# Side-chain changes in an antibody Fv against a DUF2922 protein

A loop phenylalanine, next to an isoleucine and just beyond a helix, marks the binding site on the target, a DUF2922 domain-containing protein from Bacillus thermotolerans. All structures and outcomes here are computed predictions, plausible but untested by experiment.

Target sequence: MNTVLELYFISQLGEEEKMTVRNPKPDLTADEIKSVMEDMIAADIFVTPSGAIASPSRARYVKRTTQDVEF

Starting Fv: VH: EVKLQESGGGLVQPGGSLKLSCATSGFTDDLYLSYWVRQTPEKRLEWVAYIDDVSDYRYYPDTVKGRFTISRDNAKNTLYLQMSRLKSEDTAMYYCARYEFVTHESYWGQGTTVTVSS VL: DIVLTQSPSSLSASLGDTITITCHASQNVSNYLSWYQQKPGNIPKLLIYKASNLQTGVPSRFSGSGSGTGFTLTISSLQPEDIATYYCQQMYGQPFTFGGGTKLEIK

The two are predicted to dock like this:
Amino acid sequence: MNTVLELYFISQLGEEEKMTVRNPKPDLTADEIKSVMEDMIAADIFVTPSGAIASPSRARYVKRTTQDVEF
Amino acid sequence: EVKLQESGGGLVQPGGSLKLSCATSGFTDDLYLSYWVRQTPEKRLEWVAYIDDVSDYRYYPDTVKGRFTISRDNAKNTLYLQMSRLKSEDTAMYYCARYEFVTHESYWGQGTTVTVSS
Amino acid sequence: DIVLTQSPSSLSASLGDTITITCHASQNVSNYLSWYQQKPGNIPKLLIYKASNLQTGVPSRFSGSGSGTGFTLTISSLQPEDIATYYCQQMYGQPFTFGGGTKLEIK
């Protein structure tokens, strides 16, 4: 069971594009996450199918859980 | 624990080729930049190639573009620098390094020496 | 390329002094300026990221300031282990670049 952090950016062509942090720190604040996204944009090394990342859109932690059903 | 270890340096004649390796361990799949930095005998530090972890974007400054190629093999946790048409000004200590955007950590190996001399 | 010009290129100071090292960028780098310490015989170590943020494990006598084109590293209460060359580095404009270094000696 893993938690991932999904970062959504608006690309240069105006599309929302997702990048996934596979092993995120569990307790990043909204301000810390936005700061990381701004740092990634400023470095200008991340490219998506719709161009370079240009602005932050949204972010979310996604946790997958499973519950076995016993017969 | 995070570790980087370079290998493959040595003495080579001008015009020659050399492939550097960087074994990595202890890293997670964070958002990061992998790169090679060289330190000249005059102690100047220069980025010579970098690659990101997501888009496979690769960048080379003009001083090495067309001669150096960065690559990685994620199955082997290894970063490579293929160097060709080497010149005397390529003589330096070559470090592999990684910058993590989430943690702000900067990790460097111990370096491998490349000497280009006739 | 963005040129980072460090001043002074070398510096001799006494134990307990406070010293400053400057880094001037030829173009605006916002706050994406880092400071590295390289002790003799060692690899570079990150001290300060994003102009003013102290890296984990770095003594509080180190501090950084500045934005845009002008940046300062300050070391207070100099200790013998501060003998090193200090480099600024920008990660805002490609290619990412380093300053020429400032060699610090303790007299």

Numbering is sequential along each chain. Binder residues carry VH or VL, and all others belong to the target. Each mutant is compared with its parent, the best design so far.

Initially, VH Phe101 lies against Met40 and Ala43 of the helix and Ile45 and Phe46 of the loop. VL Tyr32 and VL Lys50 make polar contacts with Asp39.

## VH F101V and VL Y92F

Swapping in VH F101V and VL Y92F gives a much weaker predicted binder. Valine removes the CDR-H3 ring that spans helix and loop, while VL Tyr92, resting on Ala42, loses only its hydroxyl. The lost ring seems the likelier cause, but the mutant cannot be placed reliably on the target.

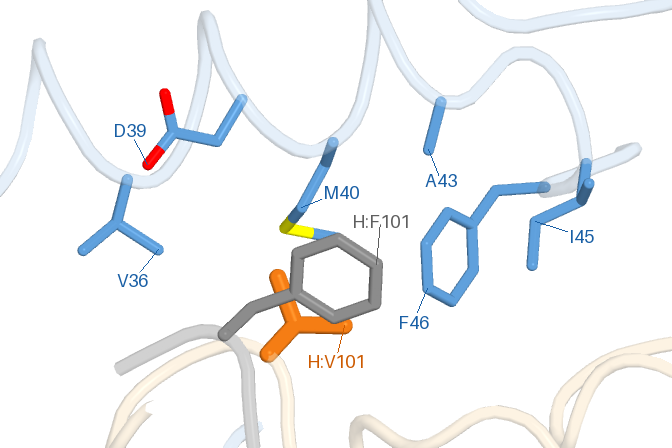
VH F101V near Met40, Ala43, Ile45 and Phe46, with the old side chain gray, the new one orange and target residues blue. Throughout, dashed lines are the polar contacts of just the one model drawn; some don't hold up in repeat predictions, and the text doesn't count them.

## VH D52E, D53K and F101S

One would expect the mutant with VH D52E, D53K and F101S to bind far more weakly than the parent. In the parent, VH Asp52 touches Phe46 and VH Asp53 has no lasting contact. The mutant's binding geometry is uncertain, although a small, polar serine is probably a poor match for the hydrophobic surface around Met40.

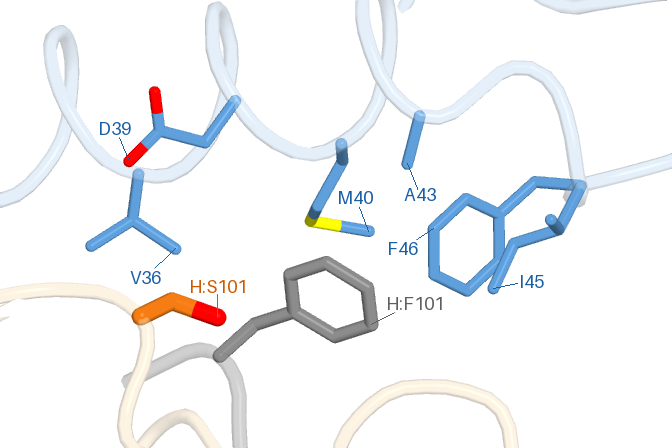
VH F101S beside Met40, Ala43, Ile45 and Phe46.

## VH L31V and VL F96Y

The predicted effect of VH L31V with VL F96Y is improved target engagement. VH Val31 keeps leucine's contacts with Val21 and Met40 and adds Phe46. VL Tyr96 trades packing against Ala43 and Ile45 for a hydrogen bond to the Ala43 backbone, plausibly because carbonyls at a helix end are free to accept a hydroxyl's hydrogen. Either change could be responsible, and both are carried forward.

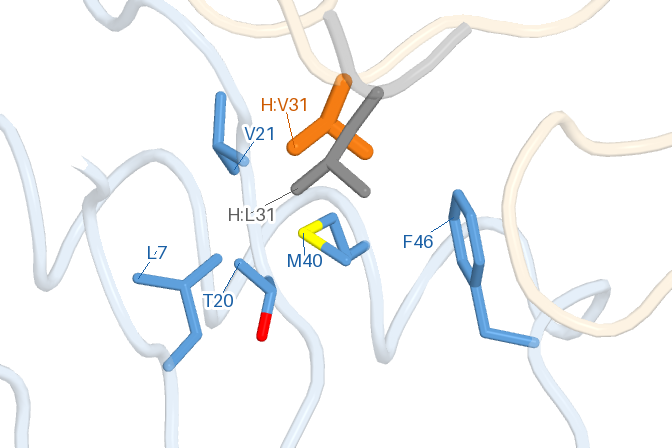
VH L31V with Val21, Met40 and Phe46.

## VL M91V and Y96W

For VL M91V with Y96W, computed affinity worsens sharply. VL residue 91 only grazes Ala42 and Ala43, whether methionine or valine. VL Trp96 touches Ala43 without the backbone hydrogen bond, and VL Tyr92 loses contact with Ala42. The bulkier indole may unsettle CDR-L3 at the helix end.

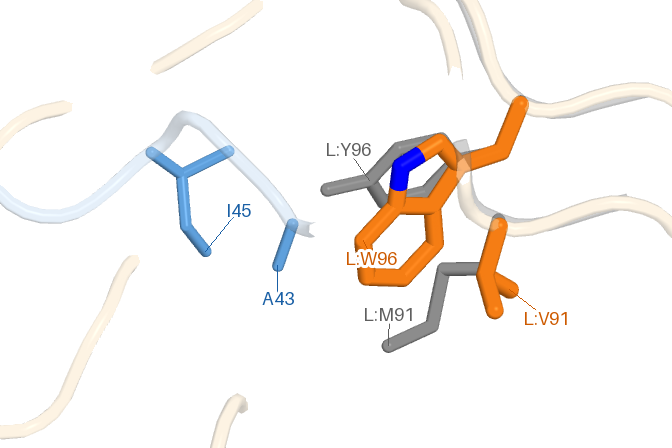
VL Y96W and M91V near Ala43 and Ile45.

## VH L33W and F101V

With VH L33W and F101V, modelled association deteriorates severely, and no dependable complex emerges. Tryptophan may crowd Ile45, which VH Leu33 contacts in the parent. Valine is probably too short to cover Asp39, Met40, Ala43 and Phe46 as VH Phe101 does.

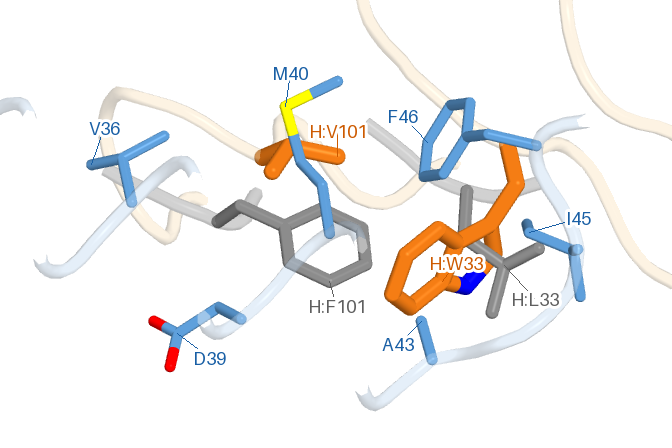
VH F101V and L33W with Met40, Ile45 and Phe46.

## VH V31I and Y57R

Swapping in VH V31I and Y57R leaves predicted binding about the same. VH Ile31 retains Val21 and Met40 but loses Phe46, while VH Arg57 retains Val47 but loses Ile45. These particular contacts therefore appear dispensable, with arginine's aliphatic stem perhaps standing in for part of the ring. Neither change is kept.

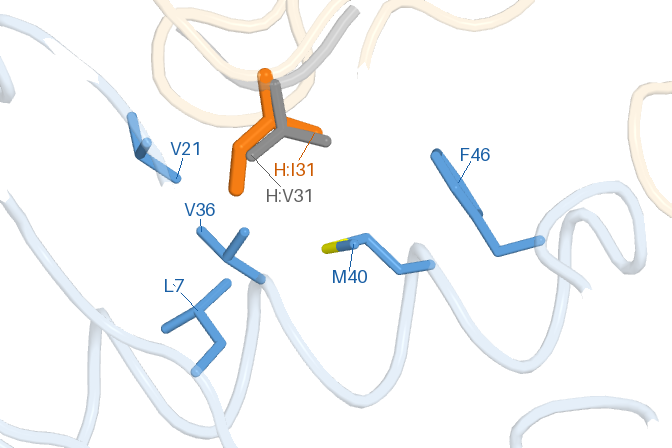
VH V31I near Val21, Met40 and Phe46.

## VH V31L and F101L

The mutant with VH V31L and F101L is expected to bind much more weakly than the parent. VH Leu101 keeps Phe46 but gives up Asp39, Met40 and Ala43, suggesting that hydrophobicity alone is insufficient here. VH Leu31 exchanges Phe46 for Val36. Elsewhere, VL Lys50 loses its hydrogen bond to Ser35, and new bonds from VH Asp30 to Asn23 evidently do not compensate.

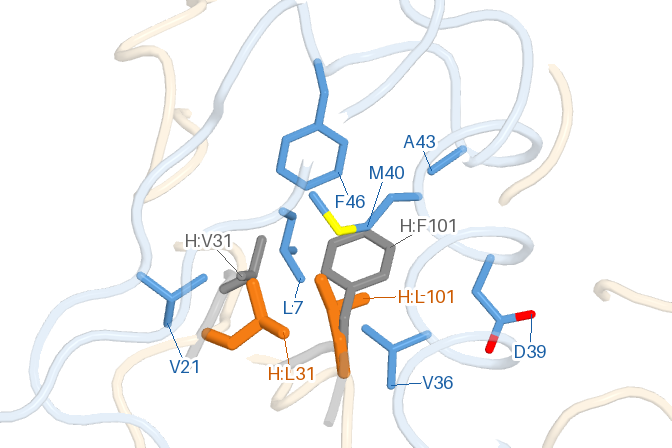
VH F101L and V31L among Val21, Val36, Met40 and Phe46.

## VH V102I and VL Y92R

The computed effect of VH V102I with VL Y92R is stronger target engagement. The longer VH Ile102 keeps Leu28 and Val36 and reaches Val21, which VH Val31 relinquishes. VL Arg92 still lies against Ala42 and now donates a hydrogen bond to its backbone, while VL Gln94 gains contact with Ile45. Fuller packing and the new bond may both help, and both changes enter the parent.

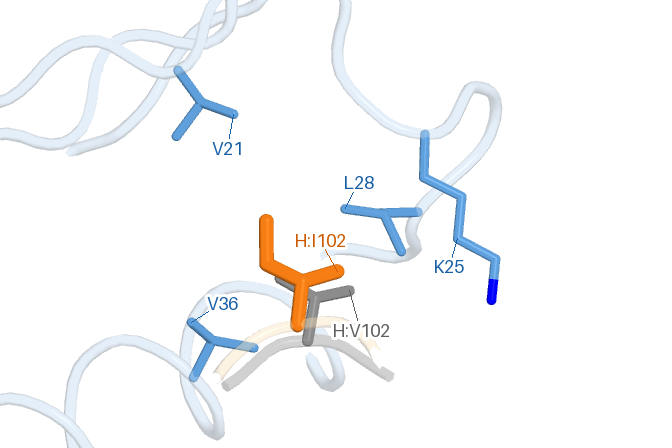
VH V102I with Val21, Lys25, Leu28 and Val36.

## VH F101W and VL K50A

For VH F101W with VL K50A, predicted affinity falls steeply, and the mutant's placement is unresolved. Alanine can form neither the salt bridge to Asp39 nor the hydrogen bond to Ser35 that VL Lys50 provides. Tryptophan may also be too large for the space VH Phe101 occupies, but the two effects cannot be separated.

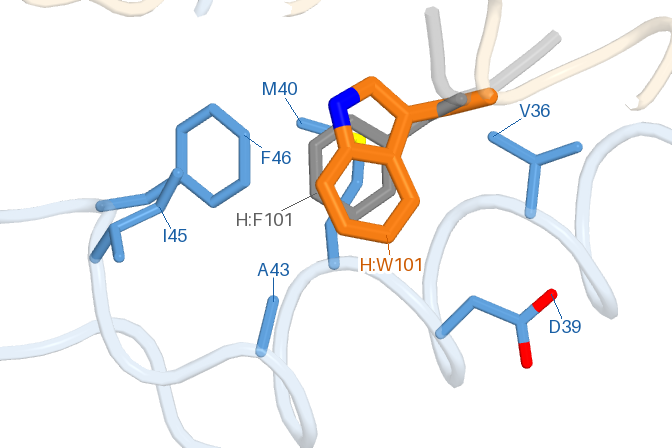
VH F101W beside Asp39, Met40, Ala43 and Phe46.

## VH D29L with VL Y32D and Y96W

With VH D29L, VL Y32D and VL Y96W, modelled association deteriorates greatly. No reliable structure results, so the explanation rests on the parent. Leucine cannot keep the salt bridge from VH Asp29 to Arg22, and tryptophan lacks the hydroxyl that bonds to Ala43. VL Asp32 would replace a hydrogen-bond partner of Asp39 with a potentially repulsive charge.

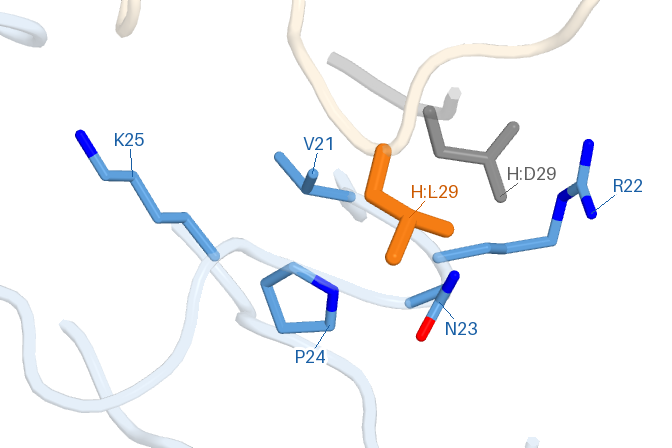
VH D29L, laid onto the parent's pose, near Val21, Arg22 and Asn23.

## VH S34T with VL G93K and Q94P

Swapping in VH S34T, VL G93K and VL Q94P gives a stronger predicted binder. VL Pro94 gives up glutamine's hydrogen bond to the Asp44 backbone and sits against Asp44 and Ile45. VL Lys93 only brushes Ala43 and Asp44, and VH residue 34 has no lasting contact before or after.

New packing also joins VH Leu33 to Phe46, framework VH Trp47 to Ile45, and VL Tyr96 to Ala43. Proline may stiffen CDR-L3 in a shape that seats the target loop better, although its effect is not isolated. All three changes are retained.

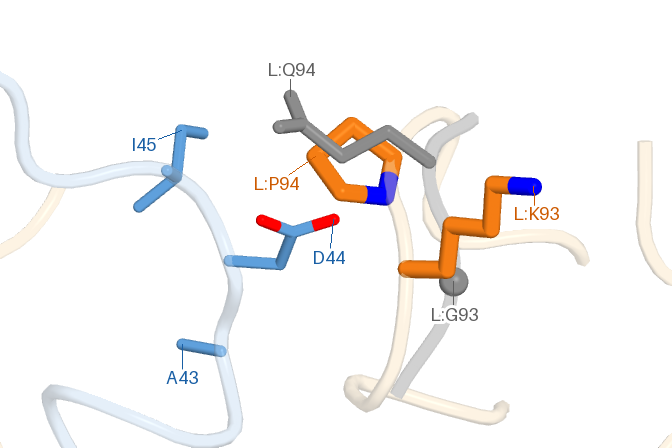
VL Q94P and G93K with Ala43, Asp44 and Ile45.

## VH Y57R with VL R92Y and P94Q

One would expect the mutant with VH Y57R, VL R92Y and VL P94Q to bind far less tightly. VL Tyr92 touches Ala42 without bonding to its backbone, and VL Gln94 loses Ile45 and barely reaches Asp44. Ile45 also loses VH Trp47, though it gains VH Tyr59. Because VH Arg57 keeps Val47 and is tolerated in an earlier mutant, the VL reversions are the likelier cause.

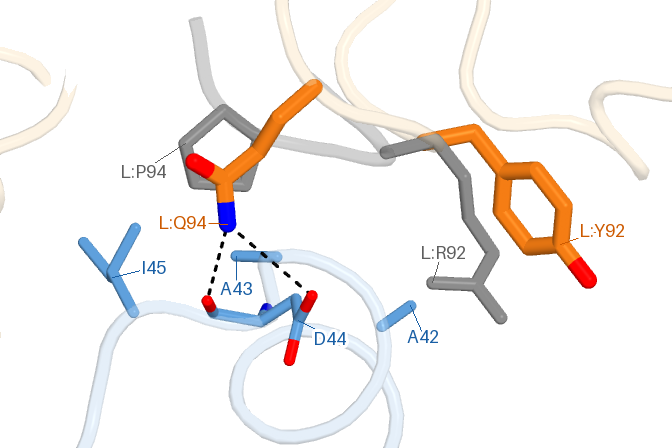
VL R92Y and P94Q along Ala42, Ala43, Asp44 and Ile45.

## VH V31I and F101L with VL R92Y

The predicted effect of VH V31I, VH F101L and VL R92Y is greatly reduced engagement. VH Leu101 again holds only Phe46, the hydrogen bond to Ala42 disappears, and VH Leu33 leaves Ile45. VH Ile31 adds Leu7, apparently too little to offset a looser hold on the helix.

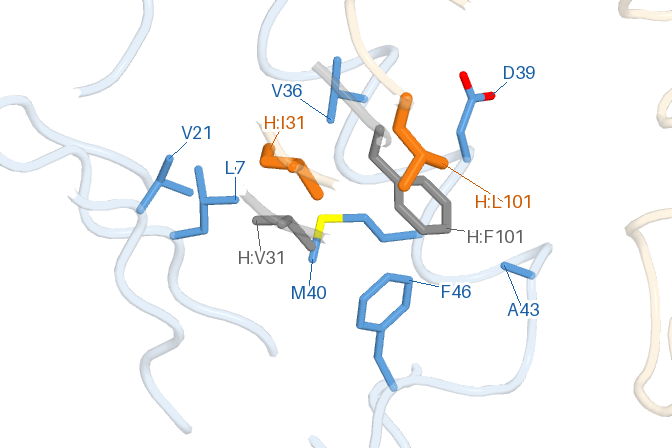
VH F101L and V31I with Leu7, Val21, Met40 and Phe46.

## VH Y50N and VL Y96L

For VH Y50N with VL Y96L, computed affinity is much worse. Both parental tyrosines flank Ile45. VH Asn50 scarcely reaches it, and VL Leu96 keeps neither the packing nor the bond to Ala43. VH Trp47 also loses Ile45, and VH Leu33 loses Phe46. Uncovering Ile45 probably outweighs the new contacts of VH Asp52 with Phe46 and VH Val54 with Met19.

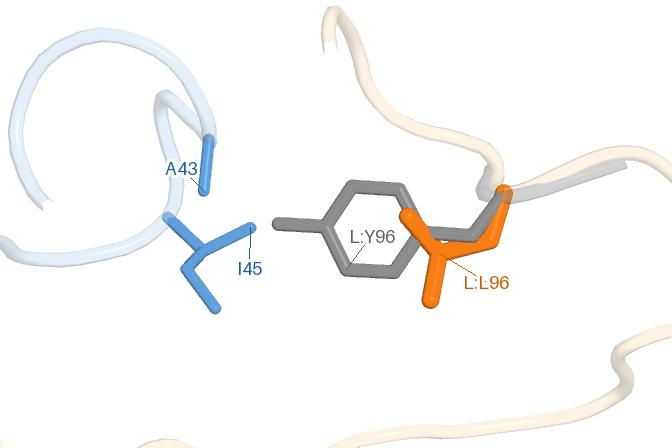
VL Y96L beside Ala43 and Ile45.

## VH D29S, Y57F and F101V

With VH D29S, Y57F and F101V, modelled association weakens drastically. VH Ser29 loses only marginal contacts with Val21 and Arg22, and VH Phe57 still meets Val47. VH Val101, however, loses Ala43 and Phe46 and merely skims Val36, Asp39 and Met40, making it the most plausible source of the decline.

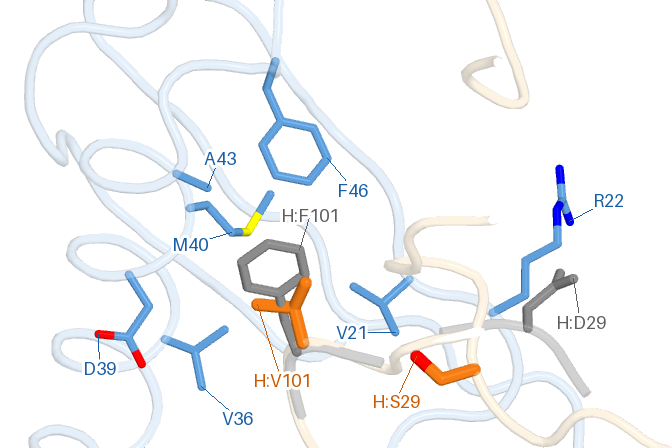
VH F101V and D29S with Arg22, Asp39, Met40 and Phe46.

## VL P94A and Y96K

Swapping in VL P94A and Y96K yields a far weaker predicted binder. VL Ala94 no longer holds Asp44 or Ile45. VL Lys96 preserves the hydrogen bond to Ala43 but not the ring's packing, and VH Leu33 and VH Trp47 lose Phe46 and Ile45, respectively. The bond appears insufficient without the nonpolar contacts around it.

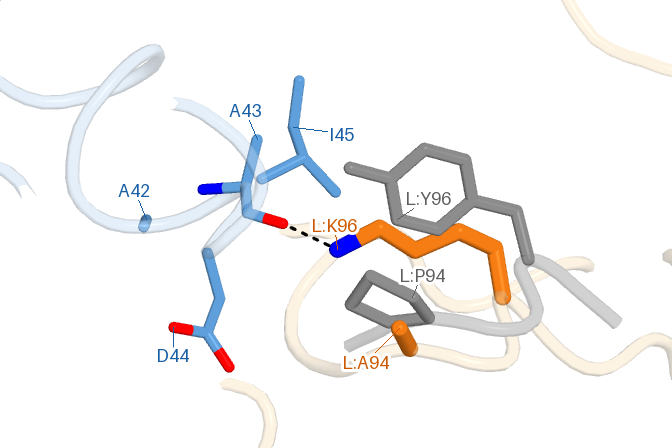
VL Y96K and P94A near Ala43, Asp44 and Ile45.

## The final design and what the target favors

The best design carries VH L31V, S34T and V102I with VL Y92R, G93K, Q94P and F96Y. It is predicted to bind far better than the starting Fv, through a confidently modelled interface.

Final Fv: VH: EVKLQESGGGLVQPGGSLKLSCATSGFTDDVYLTYWVRQTPEKRLEWVAYIDDVSDYRYYPDTVKGRFTISRDNAKNTLYLQMSRLKSEDTAMYYCARYEFITHESYWGQGTTVTVSS VL: DIVLTQSPSSLSASLGDTITITCHASQNVSNYLSWYQQKPGNIPKLLIYKASNLQTGVPSRFSGSGSGTGFTLTISSLQPEDIATYYCQQMRKPPYTFGGGTKLEIK

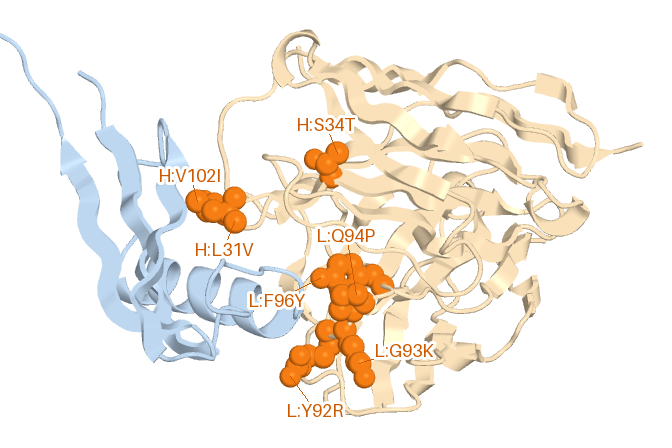
The final complex, with the target pale blue, the binder pale orange and side chains that differ from the start as orange spheres.

The predictions favor phenylalanine at VH 101, bridging Asp39, Met40 and Ala43 to Phe46. Every mutant with serine, valine, leucine or tryptophan there fares far worse, although each also carries other changes. Nearby, branched aliphatic side chains suit the nonpolar surface: VH Val31 against Val21 and Met40, where isoleucine also seems tolerated, and VH Ile102 against Lys25, Leu28 and Val36.

At the helix end, the favored side chains both pack and hydrogen-bond to the backbone, as VL Arg92 does at Ala42 and VL Tyr96 at Ala43. Ile45 is best enclosed by nonpolar and aromatic groups, supplied by VH Leu33, VH Trp47, VH Tyr50, VL Pro94 and VL Tyr96. Asp39 pairs with a donor, VL Tyr32, and a positive charge, VL Lys50, whereas VH 57 appears more permissive.

With the caveat that no change is tested alone, the predictions argue against resizing VH Phe101, replacing VL Tyr96 with tryptophan, leucine or lysine, shrinking the side chains around Ile45, or removing the polar partners of Asp39.